# A nanobody against a Sphingomonas profundi protein

The target was the carph-isopro domain-containing protein from Sphingomonas profundi.

Target sequence: MASGLPLFTRFGGIRPMAKTLGEASSNVQDWKRRRRIPTSKQPKVLEIGNRIGLNLTAEDVMFPFPEDRPADHARKPHPDFGDMEPAR

Starting nanobody, numbered sequentially along the chain: QVQLQESGGGLVQAGGSLRLSCAVSGSTSGIIAHGWYRQAPGKQREFVASIYSGDGTNYRDSVKGRFTISRDNAKNTVYLQMNSLKPEDTAVYYCNAVKLKSSSSVNLDEYWGQGTQVTVSS

Co-folded model of the target and the binder:
Amino acid sequence: MASGLPLFTRFGGIRPMAKTLGEASSNVQDWKRRRRIPTSKQPKVLEIGNRIGLNLTAEDVMFPFPEDRPADHARKPHPDFGDMEPAR
Amino acid sequence: QVQLQESGGGLVQAGGSLRLSCAVSGSTSGIIAHGWYRQAPGKQREFVASIYSGDGTNYRDSVKGRFTISRDNAKNTVYLQMNSLKPEDTAVYYCNAVKLKSSSSVNLDEYWGQGTQVTVSS
């Protein structure tokens, strides 16, 4: 089910994302080229994305391309992380 | 200020269709998204569908393939086409608008209509 689509694709592409966020398209294009959302913009992306029903996690915004997630940041339910129950 | 007025609700038999309209007026510049939500008696209001810039849409899983959100910018109207209606779709349906106050922050205004009743009889 969760195929790990890039965040930009989940927002419908560069231009729709830019308009939805109130950003210049060139800014969003730069974010895609750099493969990251600037830290100062991440709260807006998360809030607006979830207001329009994308069901984003902070990790989705921190790593817009899922393949860029470090292994220790991968969101897997893991009993070995046990100091943080409940899982997820 | 943004004003929203829903219409098109009513009583319909299961399997039937309705088209809801949401007329949008007032200061509409800065609106980034519209949505439809619904609330059945004794339940929490739940997301149904949204439409945002670039005609991006999103749907609650239980309505995918049956409901379609659309927008007519010339009429400043948002629609929810509801097909294959089921008794569990019975609710008051609300449209909303989300307006971005500032591009430099997450300051959002939300505006809501008063709702339109949809009743699906079996």
């Amino acid at each position: 089910m969760a195929s790990g689509l890039p965040l930009f694709t989940r927002f419908g592409g560069i231009r729709p994302m830019a308009k939805t966020l109130g950003e210049a398209s060139s800014n969003v294009q730069d974010w895609k080229r750099r493969r990251r959302i600037p830290t100062s913009k991440q709260p807006k992306v998360l809030e607006i994305g979830n207001r329009i029903g994308l069901n984003l996690t902070a990790e989705d915004v921190m790593f817009p391309f899922p393949e860029d997630r470090p292994a220790d940041h991968a969101r897997k339910p893991h009993p070995d992380f046990g100091d943080m129950e409940p899982a997820r | 200020q943004v004003q929203l007025q829903e219409s098109g609700g009513g009583l319909v038999q299961a399997g039937g269709s309705l088209r809801l309209s949401c007329a949008v007026s007032g200061s509409t510049s800065g609106i980034i998204a519209h949505g439809w939500y619904r609330q059945a008696p004794g339940k929490q209001r739940e997301f149904v569908a949204s439409i945002y810039s670039g005609d991006g849409t999103n749907y609650r899983d239980s309505v995918k393939g049956r409901f379609t959100i659309s927008r007519d910018n010339a009429k400043n109207t948002v629609y929810l086409q509801m097909n294959s209606l089921k008794p569990e779709d019975t609710a008051v349906y609300y449209c909303n608008a989300v307006k971005l106050k500032s591009s430099s922050s997450v300051n959002l205004d939300e505006y809501w209509g008063q709702g339109t009743q949809v009743t699906v009889s079996s």

All structures and binding effects described here were predicted by a model, and none was measured in an experiment.

## The three CDR loops

The first mutant, N to F at position 58 in CDR2, scored below the starting design. It traded a polar amide for an aromatic ring, but neither version could be placed reliably on the target, so no contact explained the drop.

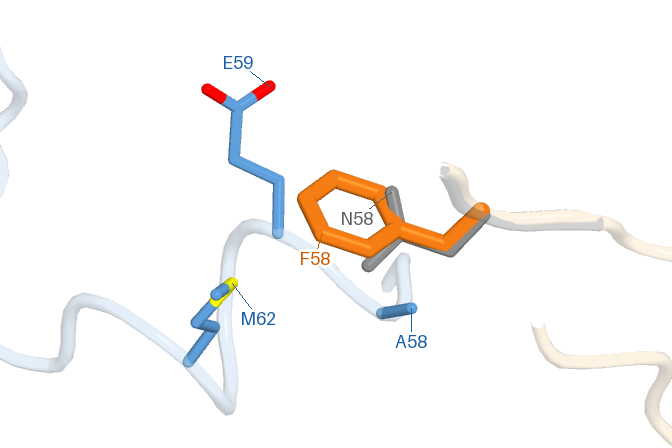
N to F at position 58 near target A58, E59 and M62, with the old binder laid onto the new pose (old side chain gray, new orange, target residues blue). Each close-up shows one of several predicted models, with close polar atoms joined by dashes; only those that persist from model to model count as bonds in the text.

S to I at position 103 in CDR3 was predicted to weaken binding. A small hydroxyl side chain became a branched hydrocarbon, and the binder's placement remained too uncertain to show why that mattered.

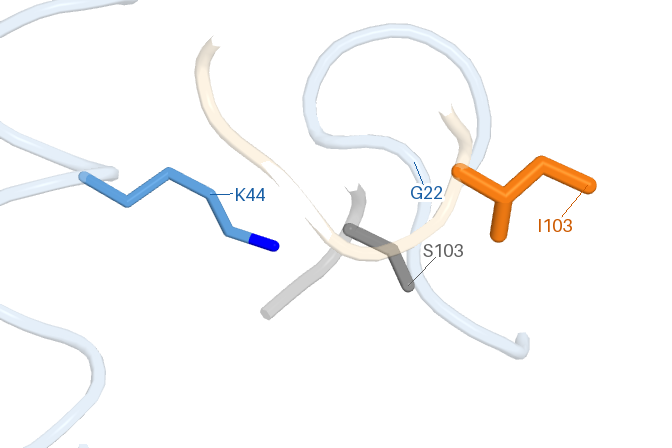
S to I at position 103, with target G22 and K44.

In CDR1, I to M at position 32 scored below the start. Methionine is also hydrophobic, but longer and more flexible. There was no dependable pose in which to compare their fit.

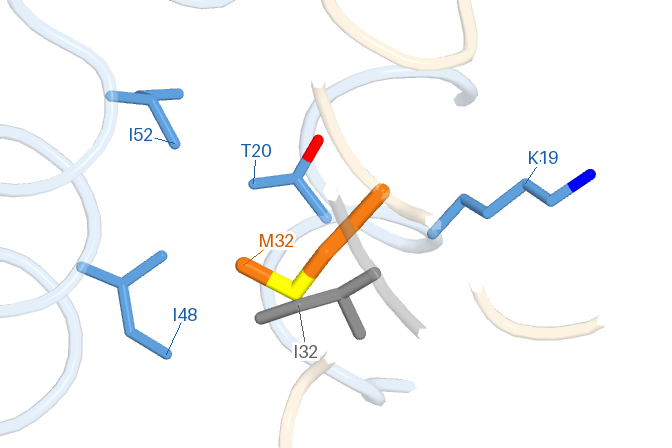
I to M at position 32, with target K19, T20, I48 and I52.

Next door, A to W at position 33 was predicted to weaken binding. An indole needs far more room than a methyl group, although crowding was only a guess with the binding mode unresolved.

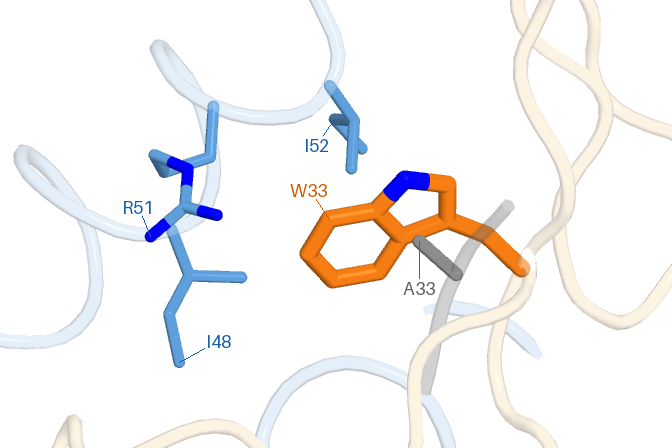
A to W at position 33, with target I48, R51 and I52.

L to M at position 100 in CDR3 scored about level with the start and was not kept. The methionine rested against target L21, a reasonable hydrophobic pairing that brought no clear advantage.

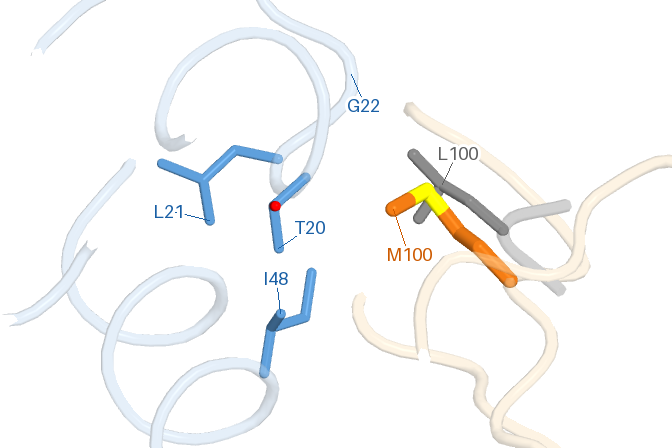
L to M at position 100, with target T20, L21, G22 and I48.

A double mutant, S to L at position 103 and S to D at position 105, scored below the start. It added hydrophobic bulk and a negative charge to CDR3, but yielded no trustworthy pose, and the two effects could not be separated.

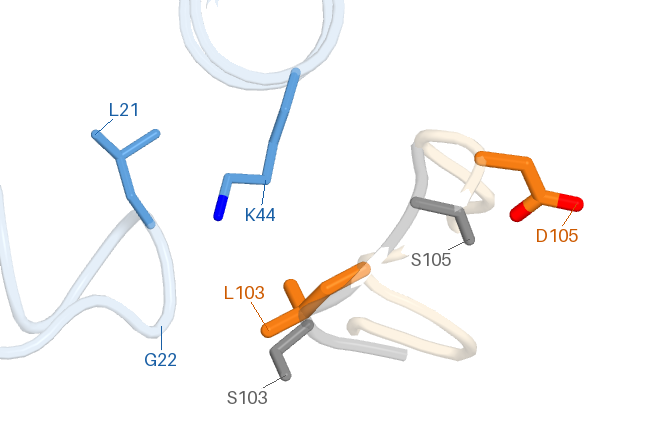
S to L at position 103 and S to D at position 105 near target L21, G22 and K44, with the old binder laid onto the new pose.

S to T at position 50 in CDR2 left predicted binding essentially unchanged. Threonine kept the hydroxyl and added a methyl group without settling the binder's placement. The starting sequence remained the best design so far.

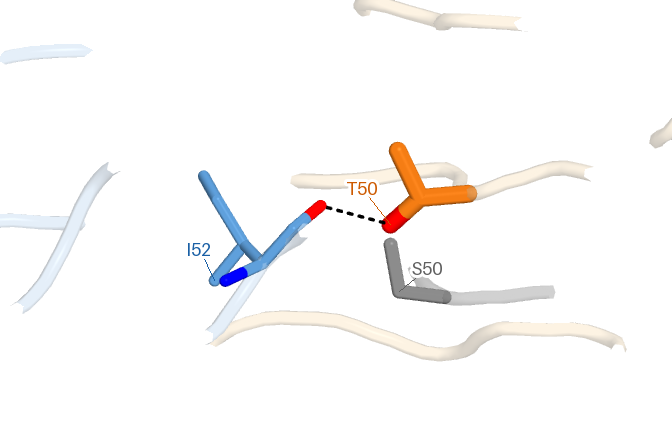
S to T at position 50, with target I52.

G to T at position 56 in CDR2 was predicted to strengthen binding, and this mutant became the best design so far. The binder now had a defined pose, with T56 grazing target F11, G12 and P16. Such light contact seemed a thin explanation, so replacing a flexible glycine may also have steadied the loop.

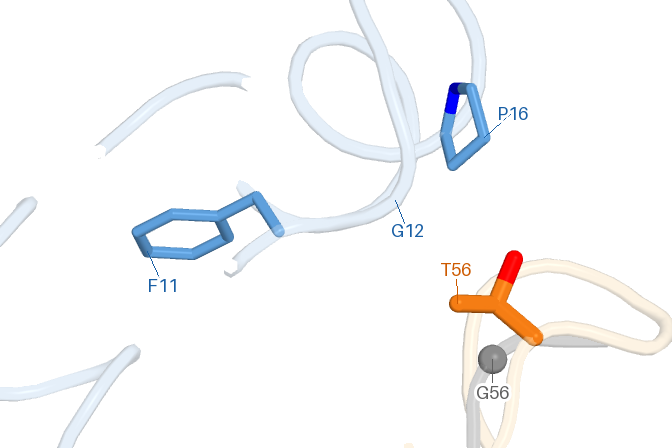
G to T at position 56, with target F11, G12 and P16.

## Along CDR3

L to E at position 108 scored far below the best design so far. The binder's leucine had packed against E47, I48 and R51 on a target helix, and with glutamate the pose became unreliable. The mutation probably removed useful hydrophobic packing and put a negative charge near target E47, costs that the nearby positive R51 apparently could not offset.

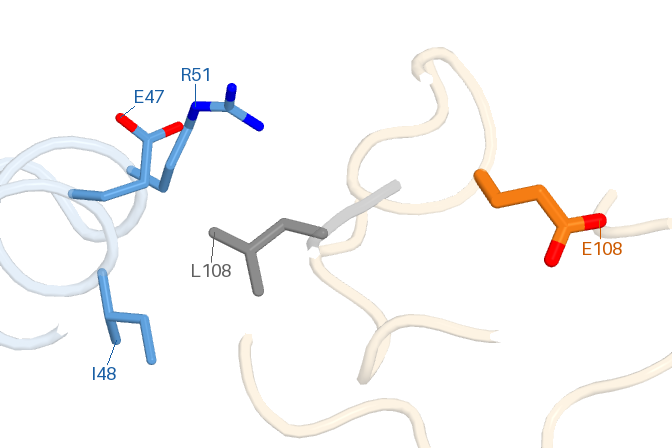
L to E at position 108 near target E47, I48 and R51, with the mutant laid onto the earlier pose.

K to L at position 101 scored above the best design so far and was carried forward alongside T56. Neither lysine nor leucine touched the target consistently, so contacts did not explain the gain. An indirect effect on the shape or charge of CDR3 was possible.

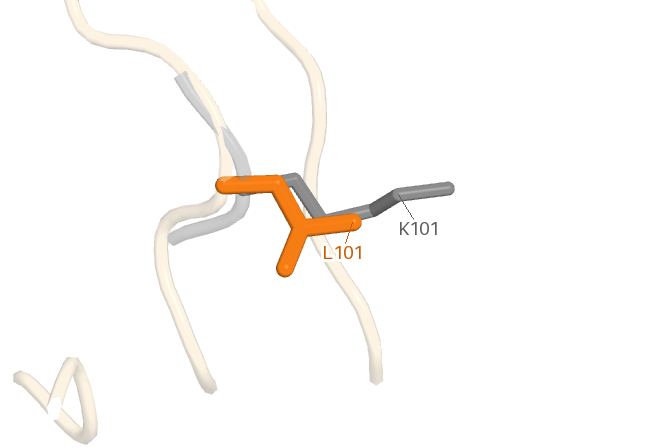
K to L at position 101, with no target residue close enough to draw.

## The CDR2 and CDR3 sides of the interface

Together, Y to L at position 52 and N to I at position 58 were predicted to strengthen binding, and both were kept. Binder Y52 had hydrogen-bonded to the backbone of target R10 and packed against target F11 and I52, of which leucine retained only the I52 contact. Binder N58 had hydrogen-bonded to the backbone of target G53 and touched target L54, whereas isoleucine lay against both I52 and L54.

Elsewhere in CDR2, T56 gained packing and a hydrogen bond to the backbone at target F11, while binder S53 lost its contacts with target P16 and T20. Hydrophobic cover around target I52 may have outweighed the lost hydrogen bonds, but neither mutation could be credited alone.

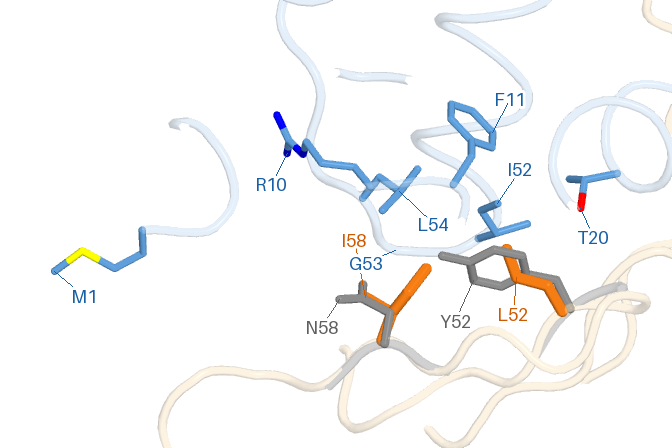
Y to L at position 52 and N to I at position 58, with target M1, R10, F11, T20, I52, G53 and L54.

L to V at position 108 scored about the same as the best design so far and was not adopted. The shorter side chain still met target R51 but no longer reached I48, and binder T56 lost its contacts with target F11. Set beside the glutamate mutant, this suggested that hydrophobic character mattered more at position 108 than exact length.

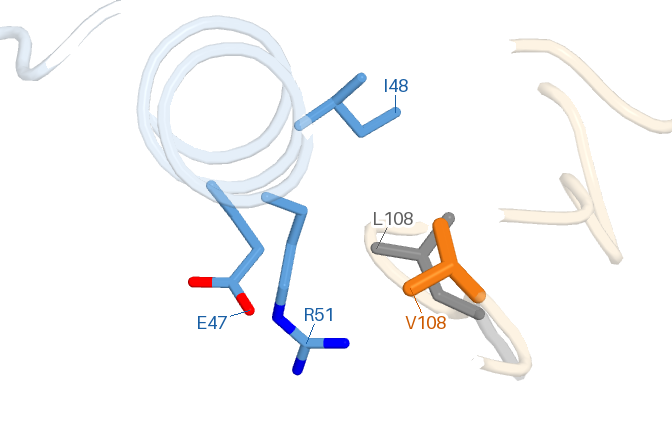
L to V at position 108, with target E47, I48 and R51.

L to I at position 100 was predicted to weaken binding, so leucine stayed. Both isomers only brushed target T20, L21, G22 and I48. Binder T56 lost its hydrogen bond to target F11, but the previous mutant had lost that bond without penalty. Isoleucine's branch next to the backbone may instead have suited the loop less well.

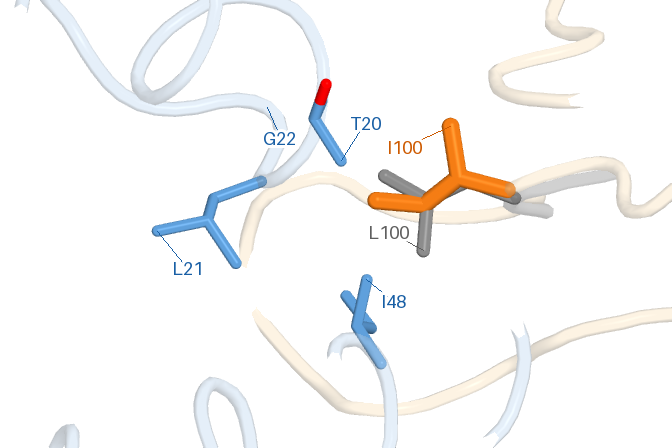
L to I at position 100, with target T20, L21, G22 and I48.

Combining L to V at position 52 with I to L at position 58 gave a mutant that scored far below the best design so far. Valine still touched target I52, but binder residue 58 now met target G53 and L54 instead of I52 and L54. Binder T56 again lost its contacts with target F11. Looser packing around target I52 was a plausible cause, though each mutation's share was unknown. Even swaps among similar hydrophobic residues change shape and reach.

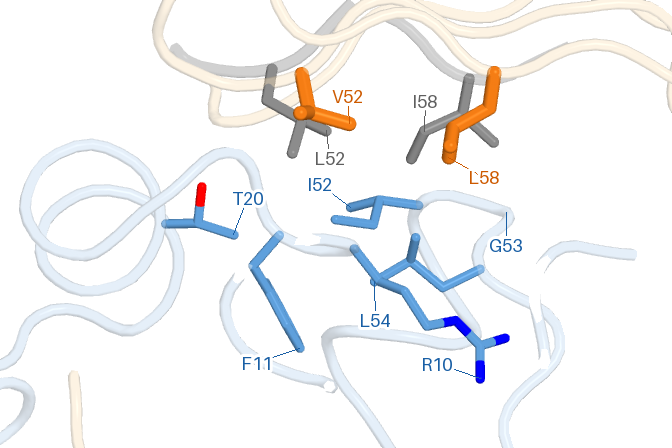
L to V at position 52 and I to L at position 58, with target R10, F11, T20, I52, G53 and L54.

## In and around CDR2

G to A at position 54 was predicted to strengthen binding and joined the best design so far. Glycine had only skimmed target P16, whereas alanine packed against it. The added methyl group probably filled a small gap beside the nonpolar proline ring.

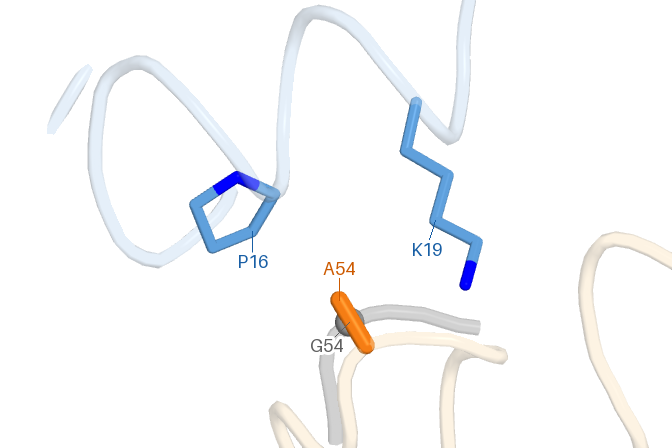
G to A at position 54, with target P16 and K19.

S to W at position 50, paired with V to Q at position 98 in CDR3, scored below the best design so far. Binder S50 had hydrogen-bonded to the backbone of target I52, and V98 had lightly touched target R51. The mutant adopted a different pose, in which W50 hydrogen-bonded to the backbone of target T39 and packed against P43, while Q98 bonded to the backbone of target S40. Tryptophan may have been too large for the earlier site, but neither mutation was tested alone.

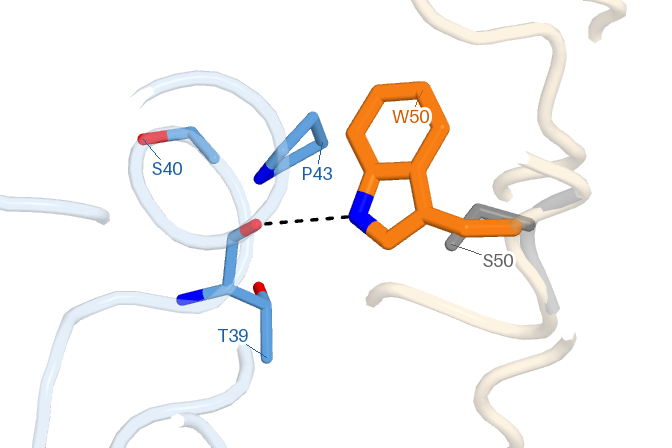
S to W at position 50 near target T39, S40 and P43, with the old binder laid onto the new pose.

T to G at position 56, a return to the starting residue, was predicted to weaken binding, and threonine was retained. In the best design so far T56 rested against target G12, while glycine made no lasting contact. Threonine was thus favored in two sequence backgrounds, perhaps for both its packing and its restraint of the loop.

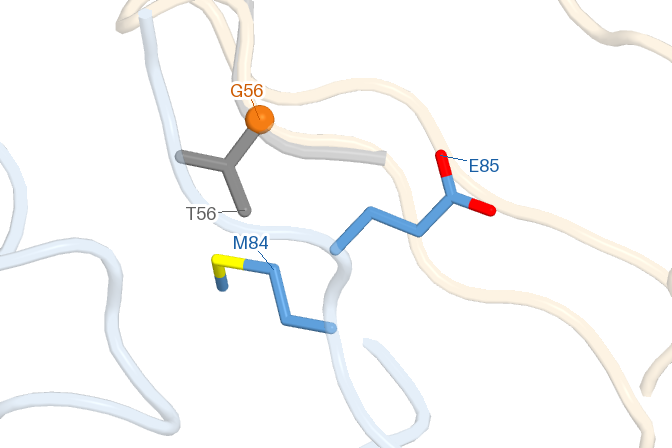
T to G at position 56 near target M84 and E85, with the old binder laid onto the new pose.

## The whole interface

The best design overall: QVQLQESGGGLVQAGGSLRLSCAVSGSTSGIIAHGWYRQAPGKQREFVASILSADTTIYRDSVKGRFTISRDNAKNTVYLQMNSLKPEDTAVYYCNAVKLLSSSSVNLDEYWGQGTQVTVSS

It carried Y to L at position 52, G to A at position 54, G to T at position 56, N to I at position 58 and K to L at position 101. It scored far above the start, and its interface was predicted with confidence.

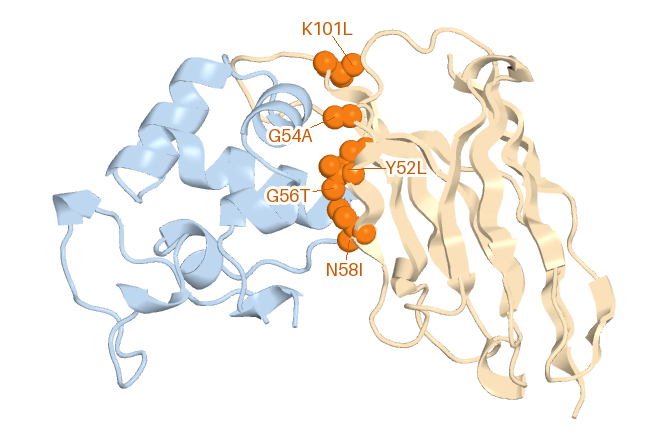
The whole final complex, with the target pale blue, the binder pale orange and side chains that differ from the start as orange spheres.

The predictions favored compact hydrophobic side chains around target I52, supplied by binder A33, L52 and I58, with I58 also reaching target L54. Nearby, binder S50 hydrogen-bonded to the backbone of target I52, framework Y37 bonded to that of target R51, and framework F47 covered target G53. Small side chains were preferred over glycine at binder positions 54 and 56, against target P16 and G12, and binder I32 met target T20.

In CDR3, the predictions favored a hydrophobic residue at position 108, where leucine lay against target I48 and R51. Binder V106 packed against target K44 and E47, and binder E110 formed a salt bridge with R51, though neither was varied. Binder S103 touched target G22 and made a backbone hydrogen bond to K44. Leucine was preferred over lysine at position 101 despite making no steady contact.

The predictions argued most strongly against glutamate at position 108 and the pairing of V52 with L58. They also disfavored isoleucine at 100 and the pairing of W50 with Q98, as well as methionine at 32 and added bulk at 33 or 103, although those three positions were tested only while the pose was uncertain.